Interviewer: The target is a Uma2 family endonuclease from Deinococcus.

Target sequence: MSAPSLQPMSVAEYLRTEESSPVKREYVGGYVYALHGATKAQAGTSGQHVEIGVNIVAALHRAARAQGCRLYSSDMKLRLPYASNFYYPDVMLVCSAERPDSHYETAPCLLVEIISPSTASTDRLAKHAAYTAIPSLQTYLIVEQQERRVYVYQRGGSEWELSEQVGSGDILLPCVGQSLSLDDIYSGVLDS

Starting minibinder: MSIEKKIKILKILISQFENTSERVKELFEELEDNGGDPEIFEELKQALIYLVNLQKFIIKIIQ

Predicted starting complex, target first:
């Protein structure tokens, strides 16, 4: 997590200043946090991160279109109205017909975060707390970028079930009624 | 985790807990004023679930 602003900011002020911000910023608990790799000077996003994101979007594109879902890469805001939080998930799938705004979504059914070893534990736990409160969310994936490993959180009734896919495997995505394989995720990046 | 890192993370989580608690109060007042609007009731449930999640995470950090 980057260094936050030390002054609190209202949601309205965040949205207004985010329009002209040279970097993407997440909004959590009244504070904004610049994303690593959001500026050209900081290049925190690796080629592997970007390629994995492209692989996932490509693998899901046809199914998303067939079911009338909106599929986003990392430039669409996720808003949690009940917490006044805004995030930029690496992949977000929304199958609700309703559009809350042209600049954010509120009802994803799939969220994906692609992580590096250096940021994995703290950001993962904080986002897990926020994302698992989203009533529409069926699947939350945490995808490692330096090994073939995906942590899979699936909604199972009133509880979330955590499992892990290592090396190979398929992840069922209830949101679109099909699977996403580790081979698809890591194709050309970390081939088995 | 160092105590300094724990304090930094806790500051954020406690701020979010306070912010969400205020949101719960606002939503409850709106629910009373609007006679049980289902959308407001659903948002209230989401905020409460998020408070539970935040509490669990805070407890993990201070252990």
């Amino acid at each position: 997590m980057s260094a936050p602003s030390l002054q609190p900011m209202s949601v309205a002020e965040y949205l207004r200043t985010e329009e002209s911000s040279p970097v993407k910023r997440e909004y959590v608990g009244g504070y904004v946090y610049a994303l690593h790799g959001a500026t050209k000077a900081q290049a925190g996003t690796s080629g592997q991160h970007v390629e994995i994101g492209v692989n996932i979007v490509a693998a899901l594109h046809r199914a998303a279109r067939a079911q009338g879902c909106r599929l986003y890469s990392s430039d669409m805001k996720l808003r949690l109205p009940y917490a006044s939080n805004f995030y930029y998930p690496d992949v977000m799938l929304v199958c609700s017909a309703e559009r809350p705004d042209s600049h954010y979504e509120t009802a994803p059914c799939l969220l994906v975060e692609i992580i590096s070893p250096s940021t994995a534990s703290t950001d993962r736990l904080a986002k897990h707390a926020a994302y698992t409160a989203i009533p529409s969310l069926q699947t939350y994936l945490i995808v490692e970028q330096q090994e073939r490993r995906v942590y899979v959180y699936q909604r199972g009734g009133s509880e979330w079930e955590l499992s892990e896919q290592v090396g190979s495997g398929d992840i069922l995505l209830p949101c679109v009624g099909q699977s996403l394989s580790l081979d698809d995720i890591y194709s050309g990046v970390l081939d088995s | 985790m160092s105590i300094e890192k724990k304090i930094k993370i806790l500051k954020i989580l406690i701020s979010q807990f306070e912010n969400t608690s205020e949101r719960v109060k606002e939503l409850f007042e709106e629910l009373e004023d609007n006679g049980g609007d289902p959308e407001i009731f659903e948002e209230l449930k989401q905020a409460l679930i998020y408070l539970v999640n935040l509490q669990k995470f805070i407890i993990k950090i201070i252990q």

Designer: All the structures and effects here are model predictions, untested by experiment.

Interviewer: What happens when the binder takes I9A and Q46S?

Designer: This mutant is predicted to bind much better and becomes the parent sequence. The starting design has no reliable placement on the target. Now A9, in helix 1, rests against target T122, while S46, in helix 2, meets target Y82 and hydrogen-bonds to the backbone of A133. Smaller side chains may let the helices approach, though either mutation could be responsible.

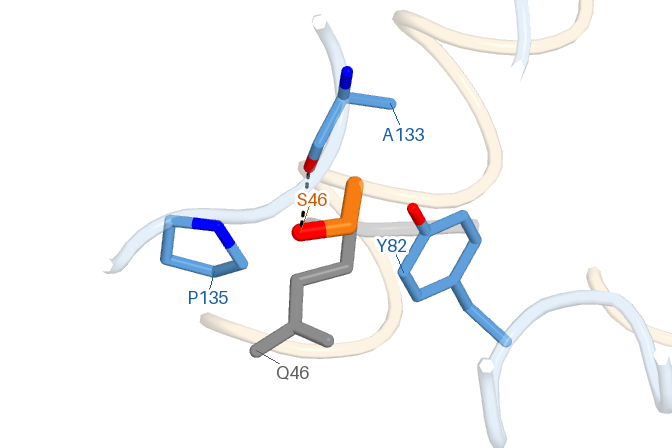
Q46S beside target Y82, A133 and P135, with the old side chain gray, the new one orange and target residues blue. Only one of the repeated predictions is pictured each time, with dashes for its possible hydrogen bonds; the text goes by what most predictions agree on, which may be fewer bonds.

Interviewer: And R23V, Y50F and I62L?

Designer: They are expected to reduce affinity sharply, and the binding mode becomes uncertain. Valine cannot make R23's hydrogen bond to the target's P81 backbone, and phenylalanine lacks the hydroxyl linking Y50 to target N85. I62 has no stable contact to lose. Which change matters is unresolved.

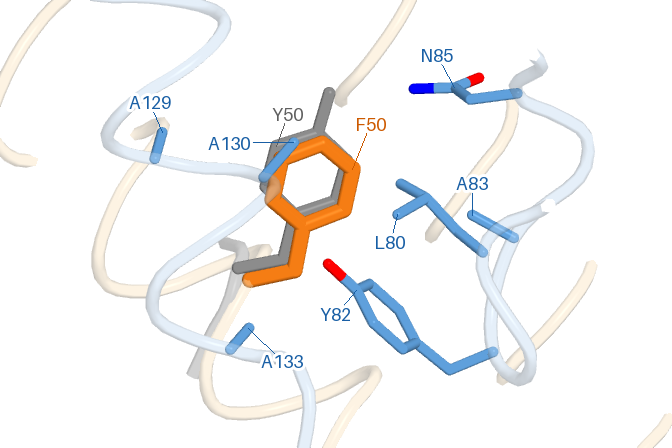
Y50F among target Y82, N85, A129 and A130.

Interviewer: How about E42Y, Y50L and I61F?

Designer: That mutant is predicted to bind far worse, with no convincing placement. In the parent, E42 lies against target P135 and I61 makes no consistent contact. Y50 spans target Y82, A83, A129 and A130, a surface that a shorter leucine might cover poorly.

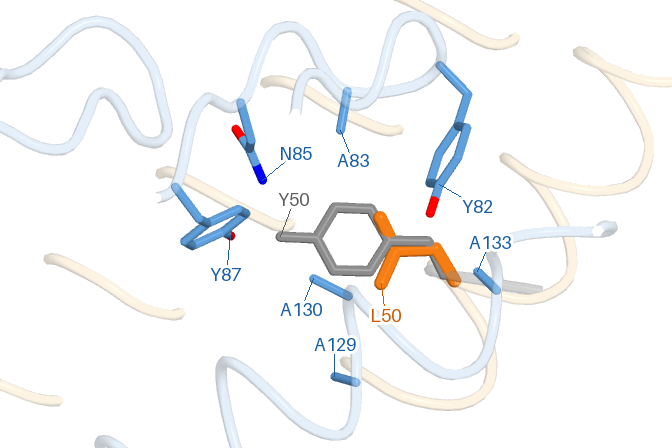
Y50L, overlaid on the parent's pose, near target Y82, A129 and A130.

Interviewer: What do M1F, S15R and R23W do?

Designer: A large drop in affinity is expected, and the model cannot settle on a complex. The binder's M1 only grazes target S121, and S15 has no regular partner. R23 has more to lose, since tryptophan may not reproduce its contacts with target P81 and Y82, but the cause isn't isolated.

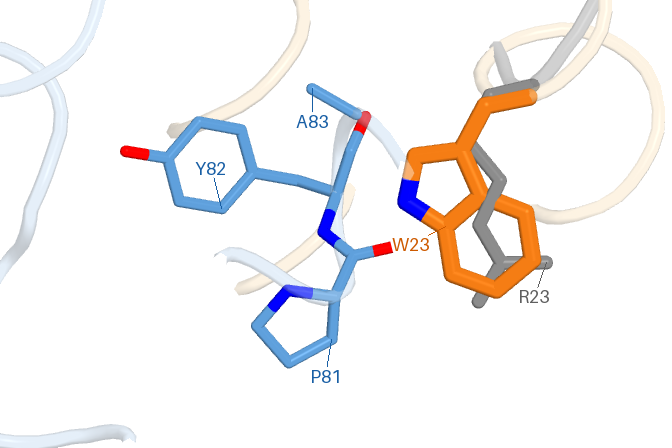
R23W, overlaid on the parent's pose, beside target P81, Y82 and A83.

Interviewer: Suppose we make I12Y, A47S and F57A.

Designer: These are expected to enhance affinity greatly, and all three carry forward. Where I12 has no lasting contact, Y12 reaches target M1, V28, Y33 and A126. The broad ring plausibly fills space that isoleucine leaves empty, though it can't take sole credit. S47 keeps only a light touch on target Y82, and A57 gives up most of F57's contact with target L125, H128 and A129. Elsewhere, the binder's M1 and K60 gain target T122 and L125, respectively, while its N19 and R23 lose their hydrogen bonds to the target backbone.

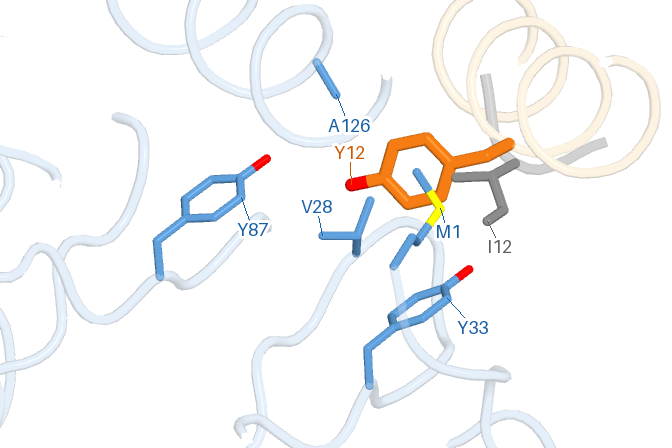
I12Y among target M1, V28, Y33 and A126.

Interviewer: From that parent, what about Y12R and L54A?

Designer: The mutant is predicted to bind much worse and has no dependable pose. Arginine replaces the ring at 12 with a flexible, charged chain, probably a poor match for that largely nonpolar patch. L54 only brushes target A129, but trimming it could also weaken the binder's own core.

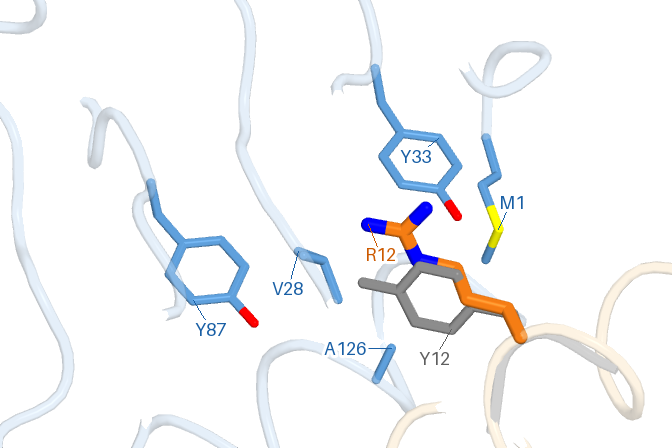
Y12R, overlaid on the parent's pose, near target M1, V28, Y33 and A126.

Interviewer: And I49S with N53M?

Designer: Affinity is expected to fall steeply. S49 nearly loses I49's contact with target A133, although the binder's Y50 now reaches that residue. M53 still lies against target A129, but lacks asparagine's hydrogen bonds to the A129 backbone and to T132. Both losses could weaken the hold on this target helix.

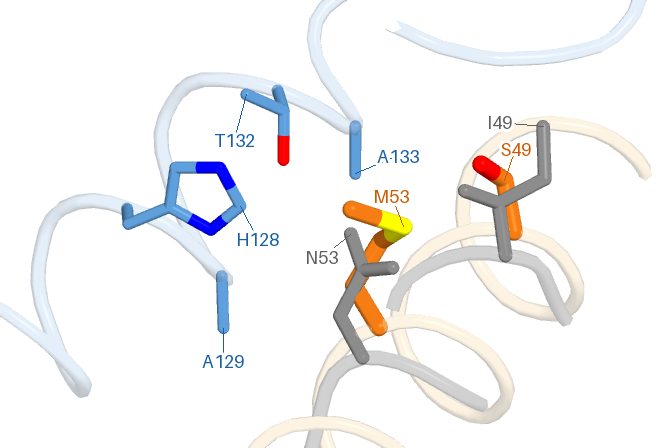
N53M and I49S facing target A129, T132 and A133.

Interviewer: How does the binder fare with M1R, K8R and E43K?

Designer: It is predicted to bind about as well, so the parent sequence stays. R1 lets go of target T122, R8 loses K8's hydrogen bond to the backbone of target M1, and K43 sits more loosely against target Y82 than E43 does. The binder's S47 gains a hydrogen bond to the Y82 backbone. The lost contacts may be peripheral, or offset by that gain.

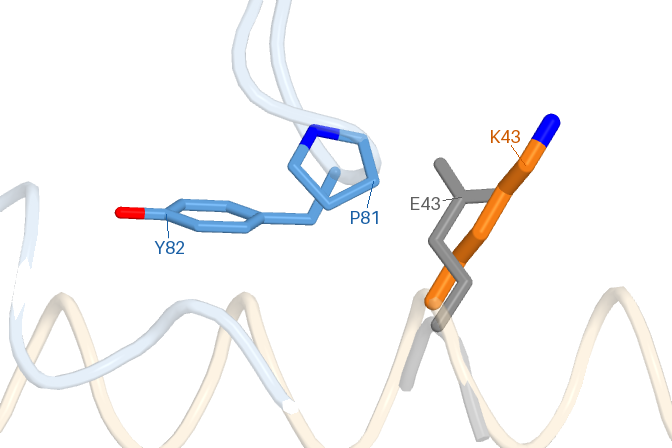
E43K next to target P81 and Y82.

Interviewer: What comes of E42L and A57D?

Designer: This pair is expected to reduce affinity severely, leaving the placement unresolved. E42 and A57 only skim target P135 and L125, respectively, so lost contacts explain little. Aspartate might put a charge uncomfortably close to that leucine.

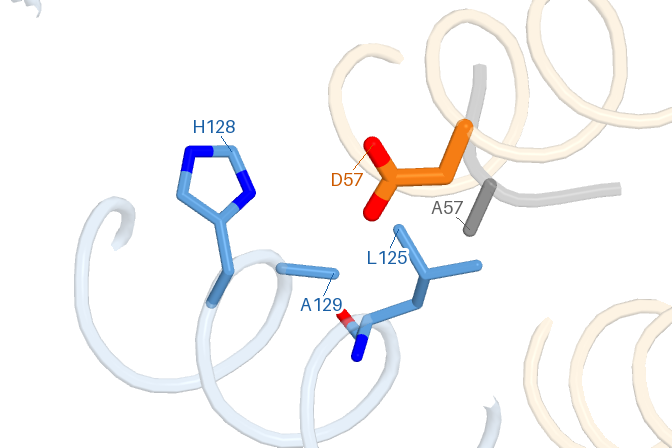
A57D near target L125, H128 and A129.

Interviewer: What about N19T and Y50M?

Designer: Together they are predicted to bind far worse. T19 sits closer against target G29 than N19 does. M50 keeps target Y82 and A130 but loses A129, which the binder's L54 picks up, and the binder's M1 leaves target T122. A flexible methionine may fill this site less well than a flat ring.

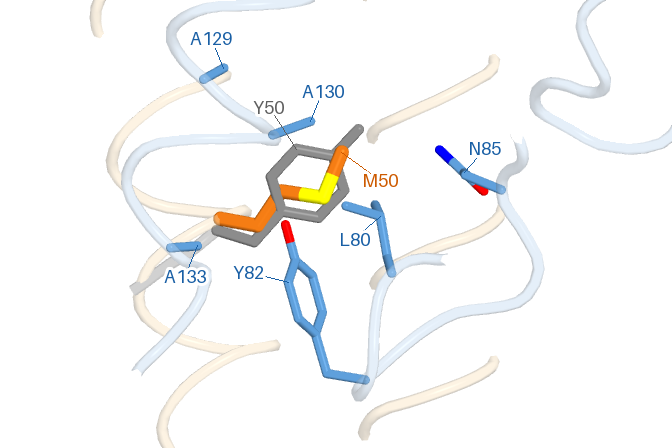
Y50M among target Y82, A129 and A130.

Interviewer: And if we introduce Q16W and S46F?

Designer: Much weaker binding is predicted, with no clear docking position. Q16 lies against target V28 and hydrogen-bonds to N85, an arrangement tryptophan is unlikely to preserve. Phenylalanine also adds considerable bulk where little S46 meets target Y82. Either could disrupt the fit.

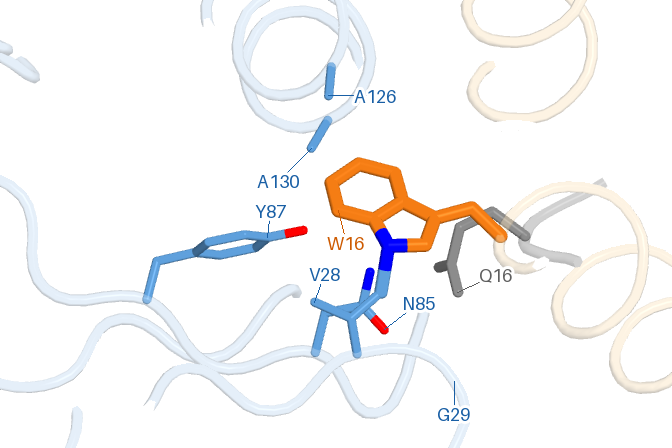
Q16W near target V28, G29 and N85.

Interviewer: What is the effect of L13Y and I49L?

Designer: They are expected to reduce affinity. Y13 keeps L13's contact with target A126, adds L125, and hydrogen-bonds to the backbones of T122 and A126. L49 meets target A133 just as I49 does. The contacts don't explain the decline, a reminder that extra interactions need not mean a better fit.

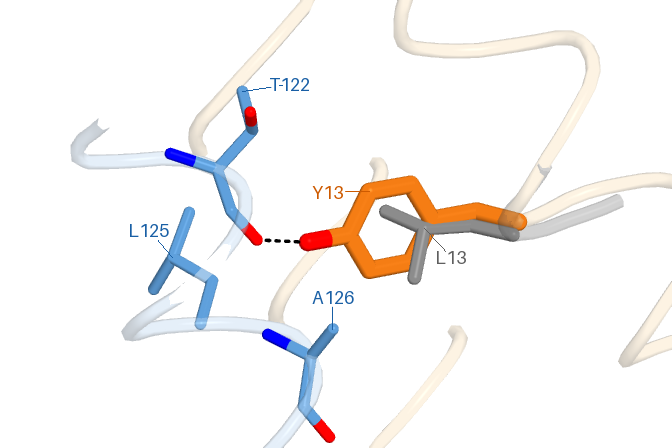
L13Y against target T122, L125 and A126.

Interviewer: How about E43Q and S46Y?

Designer: This mutant is predicted to bind worse. Q43 has less contact with target Y82 than E43 does, while Y46 keeps Y82 and extends to P135. The binder's N19 and R23 gain hydrogen bonds to the target backbone, but its M1 loses target T122. The larger ring may shift how the binder sits.

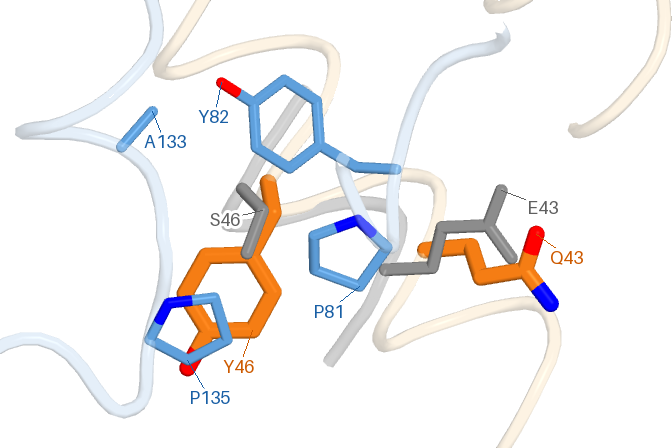
S46Y and E43Q near target P81, Y82 and P135.

Interviewer: And Q16F with N53H?

Designer: Expected affinity drops a long way, and no trustworthy pose emerges. Phenylalanine cannot supply Q16's hydrogen bond to target N85. Histidine is polar, but its ring may not match N53's geometry toward target A129 and T132. Two polar anchors change at once, so their shares are unknown.

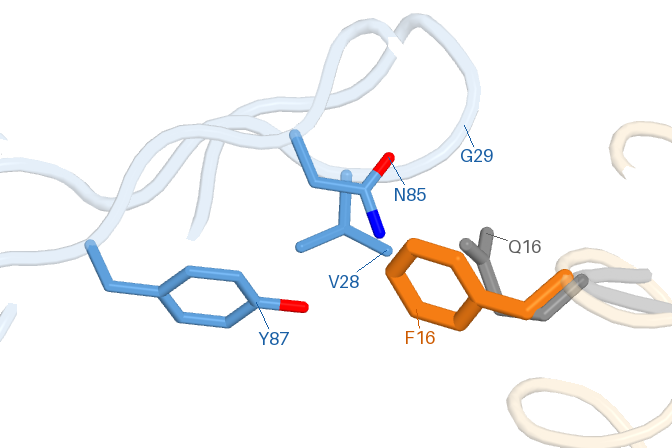
Q16F, overlaid on the parent's pose, near target V28 and N85.

Interviewer: What happens with R23L and S46L?

Designer: The mutant is predicted to bind worse. R23 has no stable partner in this parent, whereas L23 meets target Y82 and A83. L46 adds target P135 to serine's contact with Y82, and the binder's M1 again leaves target T122. As with tyrosine, extra bulk at 46 may nudge the binder out of position.

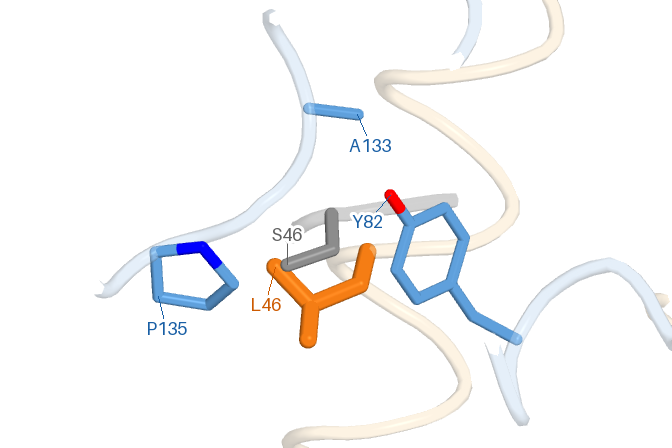
S46L beside target Y82, A133 and P135.

Interviewer: What do you make of S46T and K60P?

Designer: They are expected to reduce affinity greatly. T46 keeps target Y82 and adds P135, and P60 touches target L125 as K60 does, so the contacts reveal little. Proline lacks the backbone hydrogen a helix relies on and may distort helix 2, though threonine could contribute too.

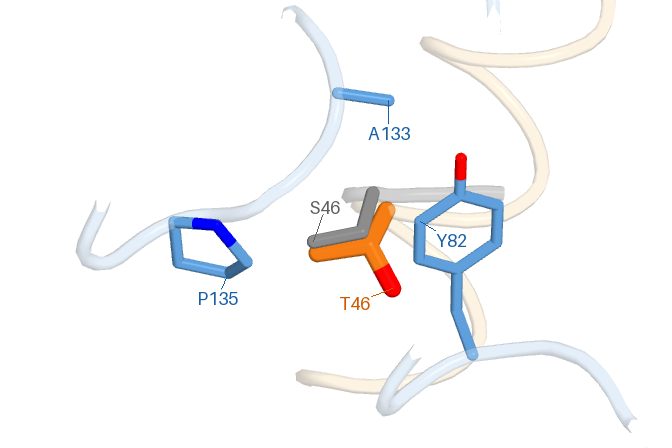
S46T beside target Y82, A133 and P135.

Interviewer: And S15I together with Y50F?

Designer: This mutant is predicted to bind better and becomes the parent sequence. Unlike S15, I15 reaches target G29 and Y31, plausibly widening helix 1's nonpolar footprint. F50 retains Y50's contacts with target Y82, A129 and A130, though the binder's M1 loses target T122. Y50 no longer hydrogen-bonds to target N85 in the preceding parent, so its hydroxyl may be dispensable here. The earlier mutant containing Y50F had a different background and different companion mutations.

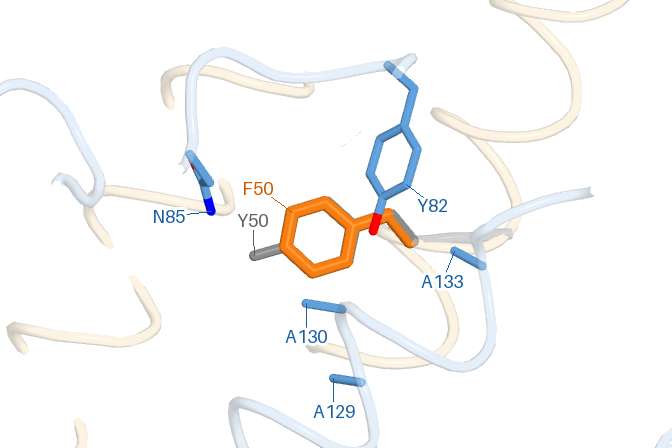
Y50F among target Y82, N85, A129 and A130.

Interviewer: What about A9L, E43H and F50D?

Designer: Far weaker binding is predicted, without a credible placement. Leucine may crowd target T122, where A9 fits, and histidine replaces the glutamate lying against target Y82. Aspartate swaps F50's ring for a short, charged group facing mostly nonpolar target residues, which is probably costly, though untested alone.

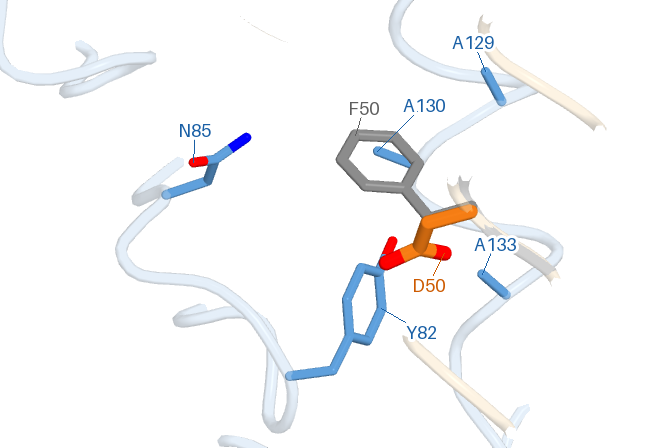
F50D, overlaid on the parent's pose, near target Y82, A129 and A130.

Interviewer: Which design comes out best overall?

Designer: The one carrying I9A, I12Y, S15I, Q46S, A47S, Y50F and F57A. It is predicted to bind far better than the start, with a confidently modelled interface.

Its sequence is: MSIEKKIKALKYLIIQFENTSERVKELFEELEDNGGDPEIFEELKSSLIFLVNLQKAIIKIIQ

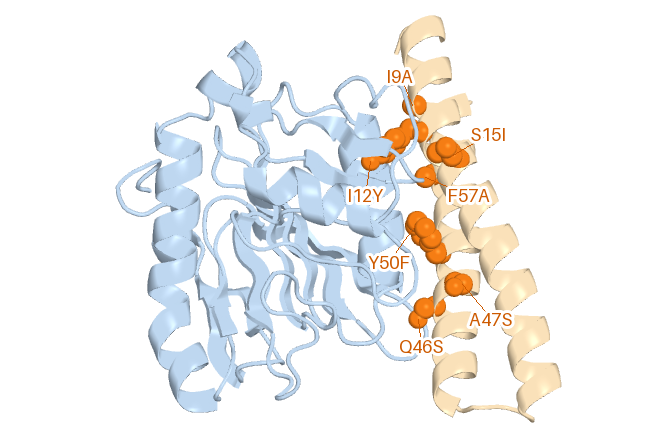
The whole final complex, with the target pale blue, the binder pale orange and side chains that differ from the start as orange spheres.

Interviewer: So what does this target want from a binder?

Designer: The predictions favor nonpolar contact from both helices, with a few well-placed hydrogen bonds. On helix 1, that means a small residue at 9 against target T122, an aromatic at 12 reaching target M1, V28, Y33 and A126, and aliphatic side chains at 13, facing target A126, and 15, facing target G29 and Y31. Glutamine at 16 supplies the hydrogen bond to target N85.

On helix 2, they favor serine at 46, between target Y82 and A133, isoleucine at 49 against A133, and an aromatic ring at 50 across Y82, A129 and A130. Asparagine at 53 hydrogen-bonds to target A129 and T132. The binder's E43 meets target Y82, while its K60 and I61 cover target L125.

They argue against bulk at 9 or 46, charge at 12, 50 or 57, replacing the amides at 16 and 53, and proline in helix 2. Because every mutant combines mutations, these preferences remain inferences about individual positions.